Nanobody mutations against a nuclear transport factor 2 family protein

The target is a nuclear transport factor 2 family protein from Pseudonocardia, possibly a single domain of it.

Target sequence: MTDEPIRTFLDALHSGDPERMQAVLADDVVLNSPILDDPIIGSGPATAVLGLLSSIIDDLTFGEVLTGEVHVAVHLTGTVDAHPIEAVDHLEFDPAGRVRTMTVLARPLAAVVALQNRLAPTLGAPALALVPEGAGGAGASA

The binder is a nanobody, and it starts as: QVQLQESGGGLVQAGGSLRLSCAASGSISSSDAMGWYRQAPGKQREFVAISFSETTELAGSVKGRFTISRDNAKNTVYLQMNSLEPEDTAVYYCNVIKGDDLYWGQGTQVTVSA

The site is mostly helical, taking in target residues around Pro18 and Gln22, the stretch from Gly42 to Ile56, and Arg118, Pro121 and Thr122. Numbering runs sequentially along each chain rather than by an antibody scheme. Nothing here is measured: structures and binding effects alike are computed predictions. Every variant is made from the best design so far.

What does L58P do in the binder's CDR2? The modelled interaction gets much weaker, and the starting design stays. Leu58 only grazes target Ser55, and proline makes no lasting contact. Despite new packing by binder Thr55 and Trp104, binder Phe52 loses target Val49 and Leu52, and binder Ser53 loses target Thr122. Proline's rigid backbone may disturb the loop.

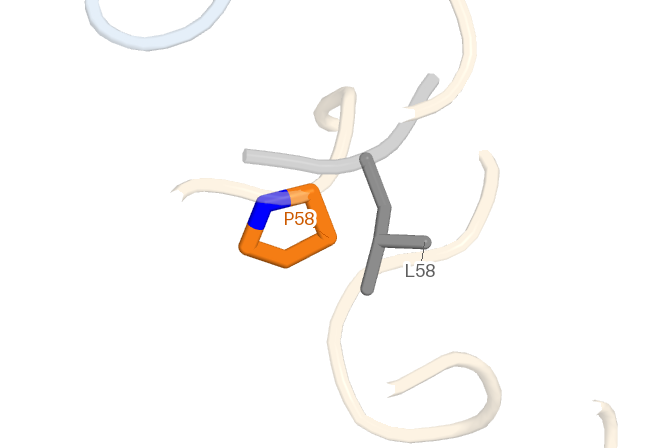
L58P is shown with no target residue near enough to draw; in close-ups the old side chain is gray, the new one orange and target residues blue. Dashes in these pictures mark polar contacts in a single prediction; the description keeps to bonds found in a majority of the models.

How does D100S fare in CDR3? It is computed to be highly unfavorable and is dropped. Both residues hydrogen bond through their backbone to target Gln22, but Asp100 also bonds to the backbone of target Ser43 and Gly44, at the start of a helix. Serine loses those bonds, probably because it is too short to reach.

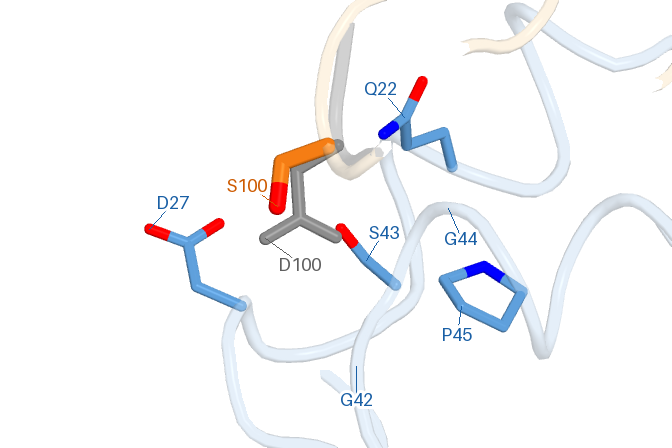
D100S is shown with target Gln22, Asp27, Ser43 and Gly44.

What about L102Q, further along CDR3? The modelled interaction gets stronger, making this the best design so far. Leu102 rests against target Pro18, Glu19 and Gln22. Glutamine still packs against Pro18 and adds hydrogen bonds to Gln22 and the backbone of Pro18 and Glu19. Its amide appears to satisfy polar groups that leucine can only cover.

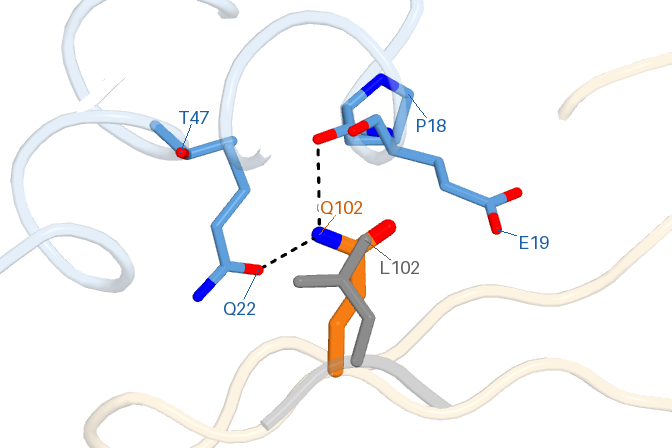
L102Q appears beside target Pro18, Glu19, Gln22 and Thr47.

What does D100S do with Gln102 in place? Again the modelled interaction gets much weaker, so Asp100 stays. This variant cannot be placed reliably on the target, leaving its contacts unknown. Losing aspartate's bonds to target Ser43 and Gly44 is a plausible cause.

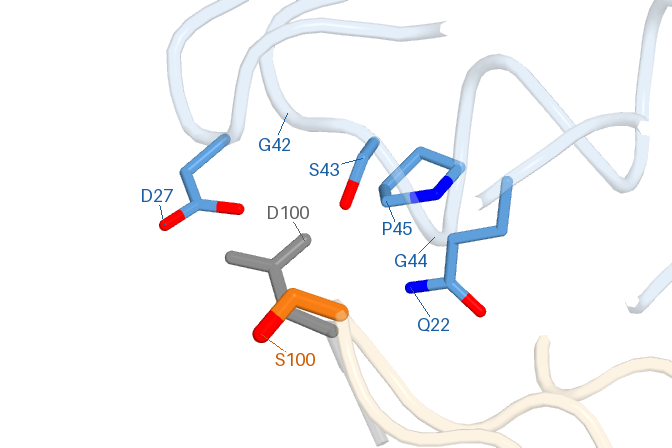
D100S is laid onto the earlier design's pose, near target Gln22, Ser43 and Gly44.

And if E54D in CDR2 accompanies D100S? The pair is computed to be very unfavorable and is discarded. Binder Glu54 normally lies against target Pro121, but no dependable arrangement emerges for the variant. Since D100S alone does similar damage, the effect of shortening Glu54 cannot be separated out.

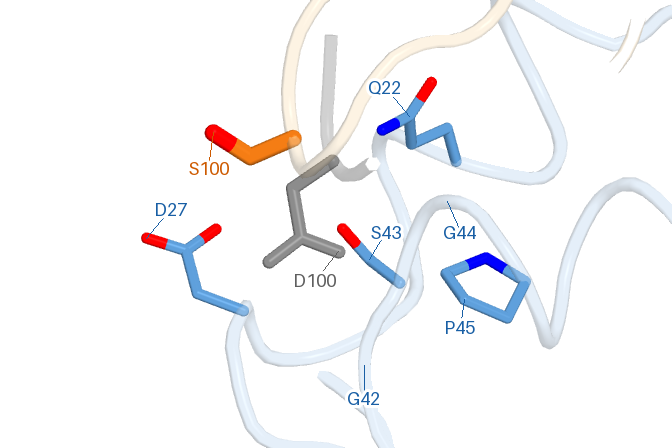
The D100S mutation of this pair is shown with target Gln22, Asp27, Ser43 and Gly44.

What follows from E57I in CDR2? The modelled interaction gets far weaker, and Glu57 is retained. Glutamate lies along target Leu52, Ser55 and Ile56 and forms a salt bridge with target Arg118. Isoleucine cannot supply that charge pairing, a possible explanation, though the variant's position is too uncertain to read contacts from.

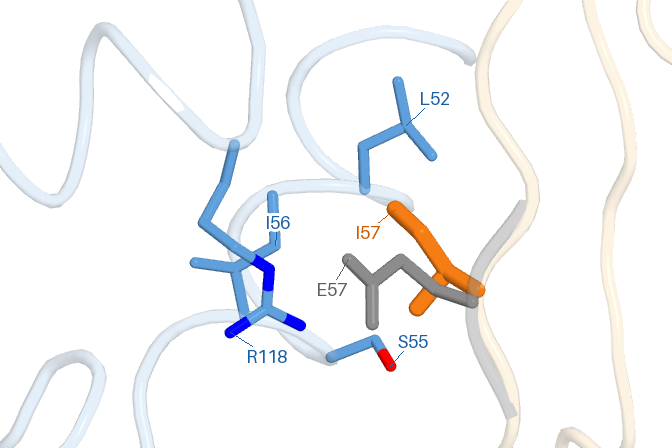
E57I is overlaid on the earlier design's pose, with target Leu52, Ser55, Ile56 and Arg118.

How does CDR2 take F52L? The mutation is computed to be favorable and joins L102Q in the best design so far. Like phenylalanine, the binder's new leucine packs against target Ala48, Leu52 and Thr122, with a backbone hydrogen bond to Thr122. The unchanged contacts do not explain the gain; a smaller hydrophobic side chain may simply fit more easily.

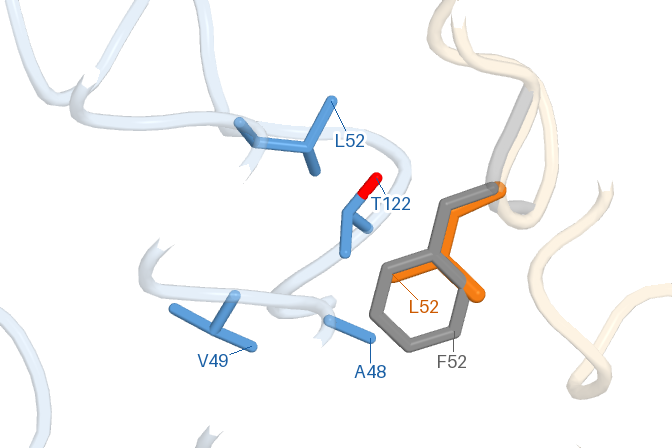
F52L is shown among target Ala48, Val49, Leu52 and Thr122.

What happens with E57H? It is computed to be strongly unfavorable and is not kept. Histidine touches target Ser55 and Ile56 and hydrogen bonds to Arg118 and the Ser55 backbone, but gives up the salt bridge and the packing against target Leu52. Binder Leu58 also loses a backbone bond to target Ser55, and binder Gln102 its bond to target Glu19. A hydrogen bond seems a poor substitute for the charge pair.

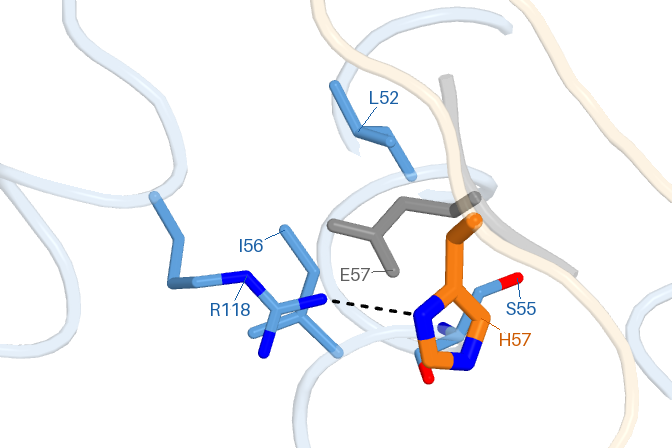
E57H appears with target Leu52, Ser55, Ile56 and Arg118.

What is the effect of S53N in CDR2? The modelled interaction is about the same, so Ser53 stays. Asparagine keeps serine's packing against target Thr122, and both it and binder Thr55 gain hydrogen bonds to that residue's backbone. These may do little more than replace bonds to water.

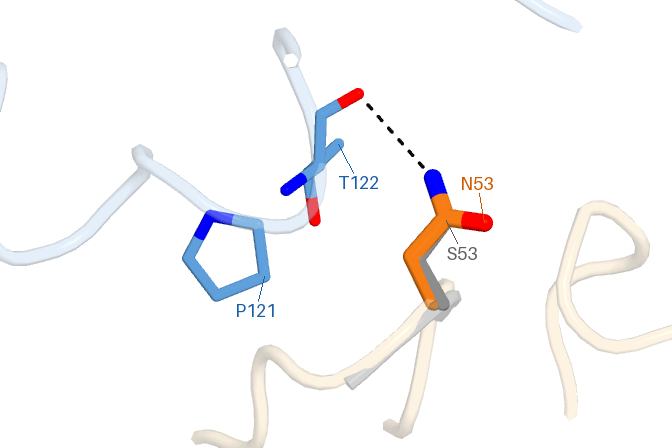
S53N is shown next to target Pro121 and Thr122.

How does G99F turn out in CDR3? The modelled interaction gets much weaker, and glycine remains. Gly99 only brushes target Gly44 and Pro45, whereas phenylalanine packs against target Gly42 and Pro45 and bonds backbone to backbone with Gly44. However, binder Ile97 loses target Thr47 and Ala48, and binder Glu54 loses target Pro121. The added bulk may shift the binder off its existing contacts.

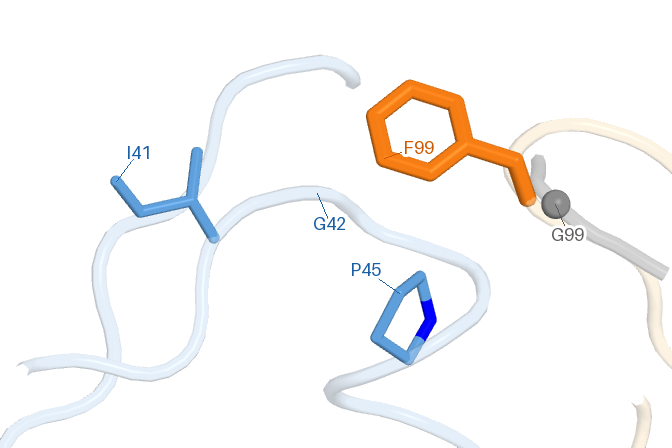
G99F is drawn with target Ile41, Gly42 and Pro45.

What comes of reversing a CDR2 charge with E57R? This is computed to be highly unfavorable, leaving Glu57 in place. Arginine keeps contact with target Ser55 and Ile56, bonds to the Ser55 backbone and finds a salt bridge with target Asp58. Yet it puts positive charge beside target Arg118, glutamate's former partner, and that repulsion probably contributes. Packing against target Leu52 disappears too, as does binder Leu58's bond to target Ser55.

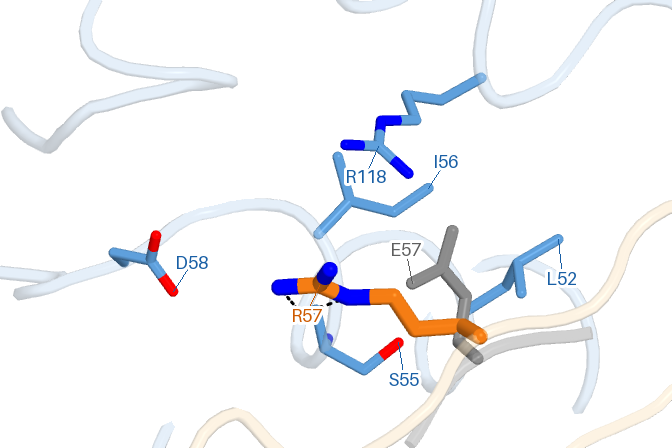
E57R is shown with target Leu52, Ser55, Ile56, Asp58 and Arg118.

Where does L58N leave the design? The modelled interaction is essentially unchanged, and Leu58 is kept. Asparagine only skims target Ser55, without the backbone hydrogen bond that leucine makes at this stage. Binder Glu57 also loses its packing there, and binder Gln102 its bond to target Glu19. These contacts seem dispensable, which suggests that the earlier L58P result reflects proline itself more than the loss of leucine.

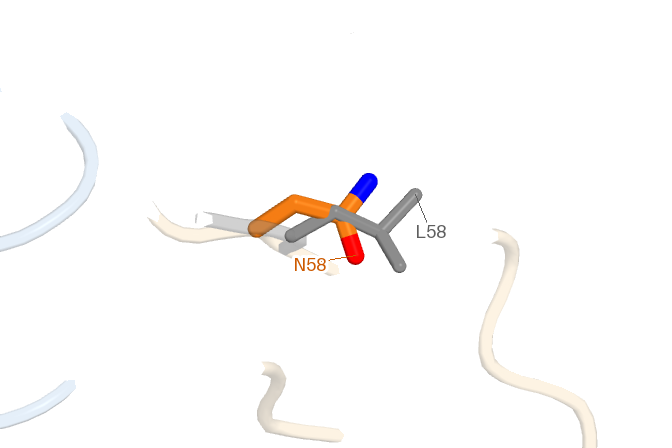
L58N is shown without target residues, none being close enough to draw.

What does the amide in E57Q do? The modelled interaction gets weaker, so the variant is set aside. Glutamine holds on to target Ser55 and Ile56 but loses target Leu52 and the Arg118 salt bridge. Binder Thr55 gains a bond to the Arg118 backbone, while binder Leu58 loses its bond to target Ser55. Because glutamine is nearly glutamate's shape, the result points to the negative charge.

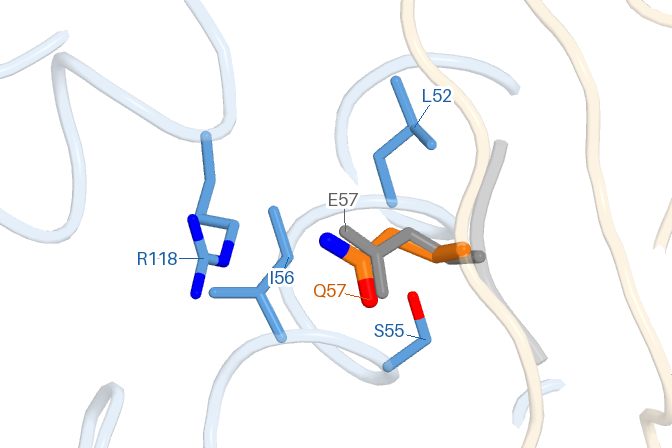
E57Q appears beside target Leu52, Ser55, Ile56 and Arg118.

How does CDR1 respond to A33G? The mutation is computed to be very unfavorable and goes no further. Ala33 has only marginal contact with target Ala48, and the variant has no trustworthy placement, so contacts do not explain the result. The methyl group may support the binder's own shape, which flexible glycine could loosen.

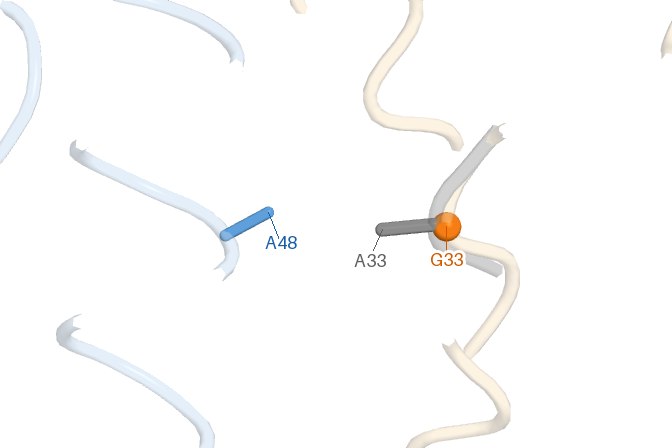
A33G is laid onto the earlier design's pose, beside target Ala48.

What about G99I in CDR3? The modelled interaction gets far weaker, and Gly99 stays. Isoleucine packs against target Pro45, which glycine hardly reaches. Meanwhile binder Ile97 loses target Thr47, and binder Asp100 and Leu58 lose their backbone bonds to target Gln22 and Ser55, respectively. As with phenylalanine, a large side chain here seems to unsettle its neighbors.

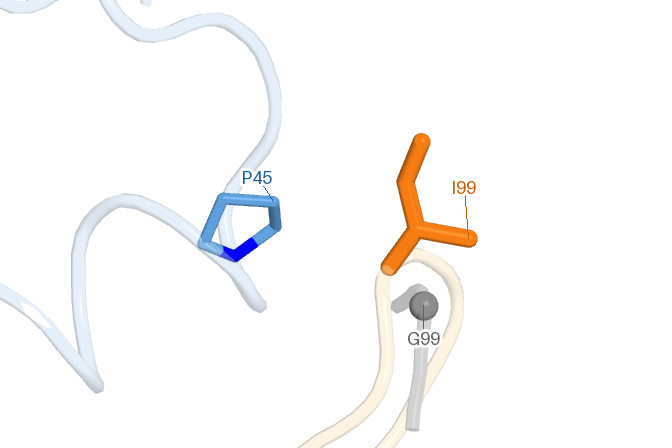
G99I is shown with target Pro45.

What happens when T55G in CDR2 comes with D100N in CDR3? The modelled interaction gets stronger, and both enter the best design so far. Asn100 keeps aspartate's bonds to target Gln22, Ser43 and Gly44. It adds hydrogen bonds to target Ser43 and the Asp27 backbone, and packs against Gly42 and Ser43. Unlike aspartate, its side chain can donate hydrogen bonds as well as accept them.

Gly55 gives up threonine's packing against target Leu52 and its bond to target Thr122. Binder Ser53 and Glu54 now bond to the backbone of target Pro121, while binder Leu52 loses target Ala48 and its bond to Thr122. This variant alone cannot assign the credit to either mutation.

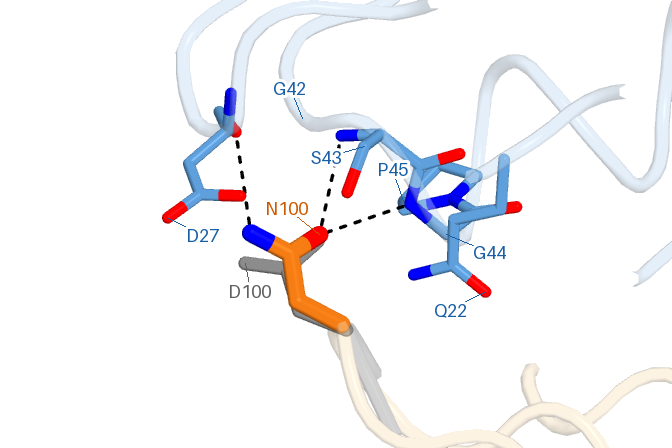
D100N is shown with target Gln22, Asp27, Gly42, Ser43 and Gly44.

What does restoring threonine with G55T do? The modelled interaction holds about level, and Gly55 is carried forward. Binder Thr55 and Leu52 recover their former contacts, while the new bonds to target Pro121 vanish, along with binder Gln102's bond to target Glu19. CDR2 appears to have two comparable arrangements, which makes D100N the likely source of the preceding gain.

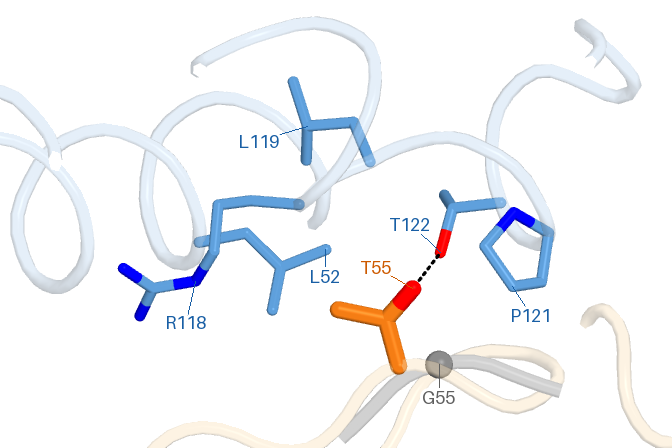
G55T appears with target Leu52, Arg118, Pro121 and Thr122.

How do D32F in CDR1 and E57H in CDR2 fare together? They are computed to be strongly unfavorable, and neither is adopted. Binder position 32 has no persistent target contact before or after. His57 packs against target Leu52 and Ile56 and bonds to target Ser55, but lacks the Arg118 salt bridge. Binder Thr56 gains a backbone bond to target Thr122, while binder Leu52 loses target Leu52 and binder Ser53 loses target Pro121 and Thr122. Given its earlier result, E57H could account for the decline; the part played by D32F is unknown.

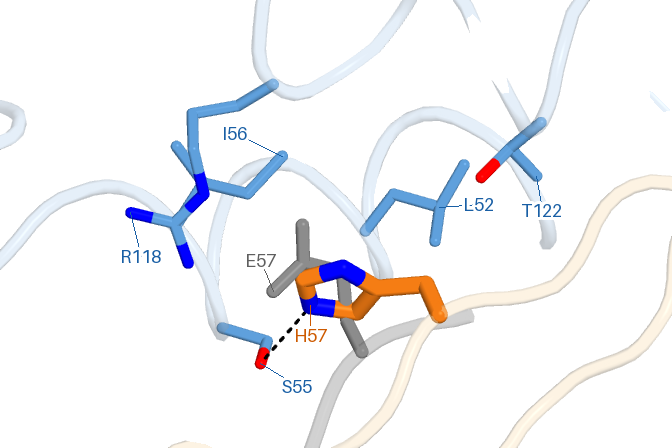
The E57H mutation of this pair is shown with target Leu52, Ser55, Ile56, Arg118 and Thr122.

The best design overall carries F52L, T55G, D100N and L102Q. Its modelled interaction is much stronger than that of the starting design, and its interface is predicted with confidence.

Final sequence: QVQLQESGGGLVQAGGSLRLSCAASGSISSSDAMGWYRQAPGKQREFVAISLSEGTELAGSVKGRFTISRDNAKNTVYLQMNSLEPEDTAVYYCNVIKGNDQYWGQGTQVTVSA

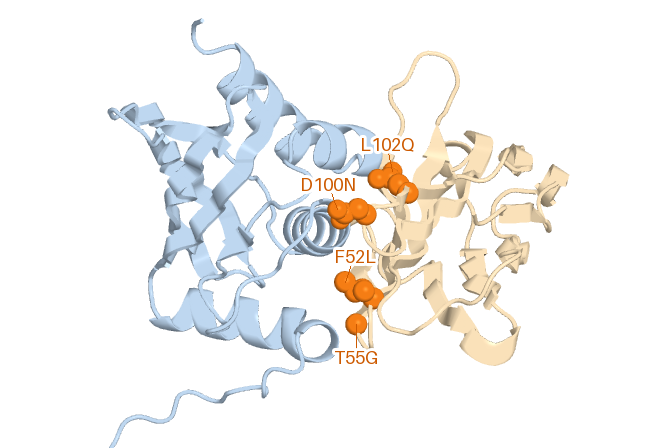
The whole final complex is shown with the target pale blue, the binder pale orange and the side chains that differ from the start as orange spheres.

Against this target, the predictions favor neutral amides in CDR3: Asn100 to meet target Asp27, Ser43 and Gly44, and Gln102 to meet target Pro18, Glu19 and Gln22. In CDR2 they favor leucine over phenylalanine at position 52, against target Leu52 and Thr122, and negatively charged Glu57 opposite target Arg118. Binder Ile97 covers target Gly44, Thr47 and Ala48. From the framework, Tyr37 and Trp104 meet target Pro18, and Arg45 pairs with target Asp17 and Glu19, though neither these nor Ile97 are tested by mutation.

The predictions tolerate asparagine at binder positions 53 and 58, and either glycine or threonine at 55. They disfavor every tested replacement of Glu57, serine at 100, bulky residues at 99, proline at 58 and glycine at 33. Added contacts alone do not ensure a predicted gain, especially when they displace existing packing or the charge pair with target Arg118.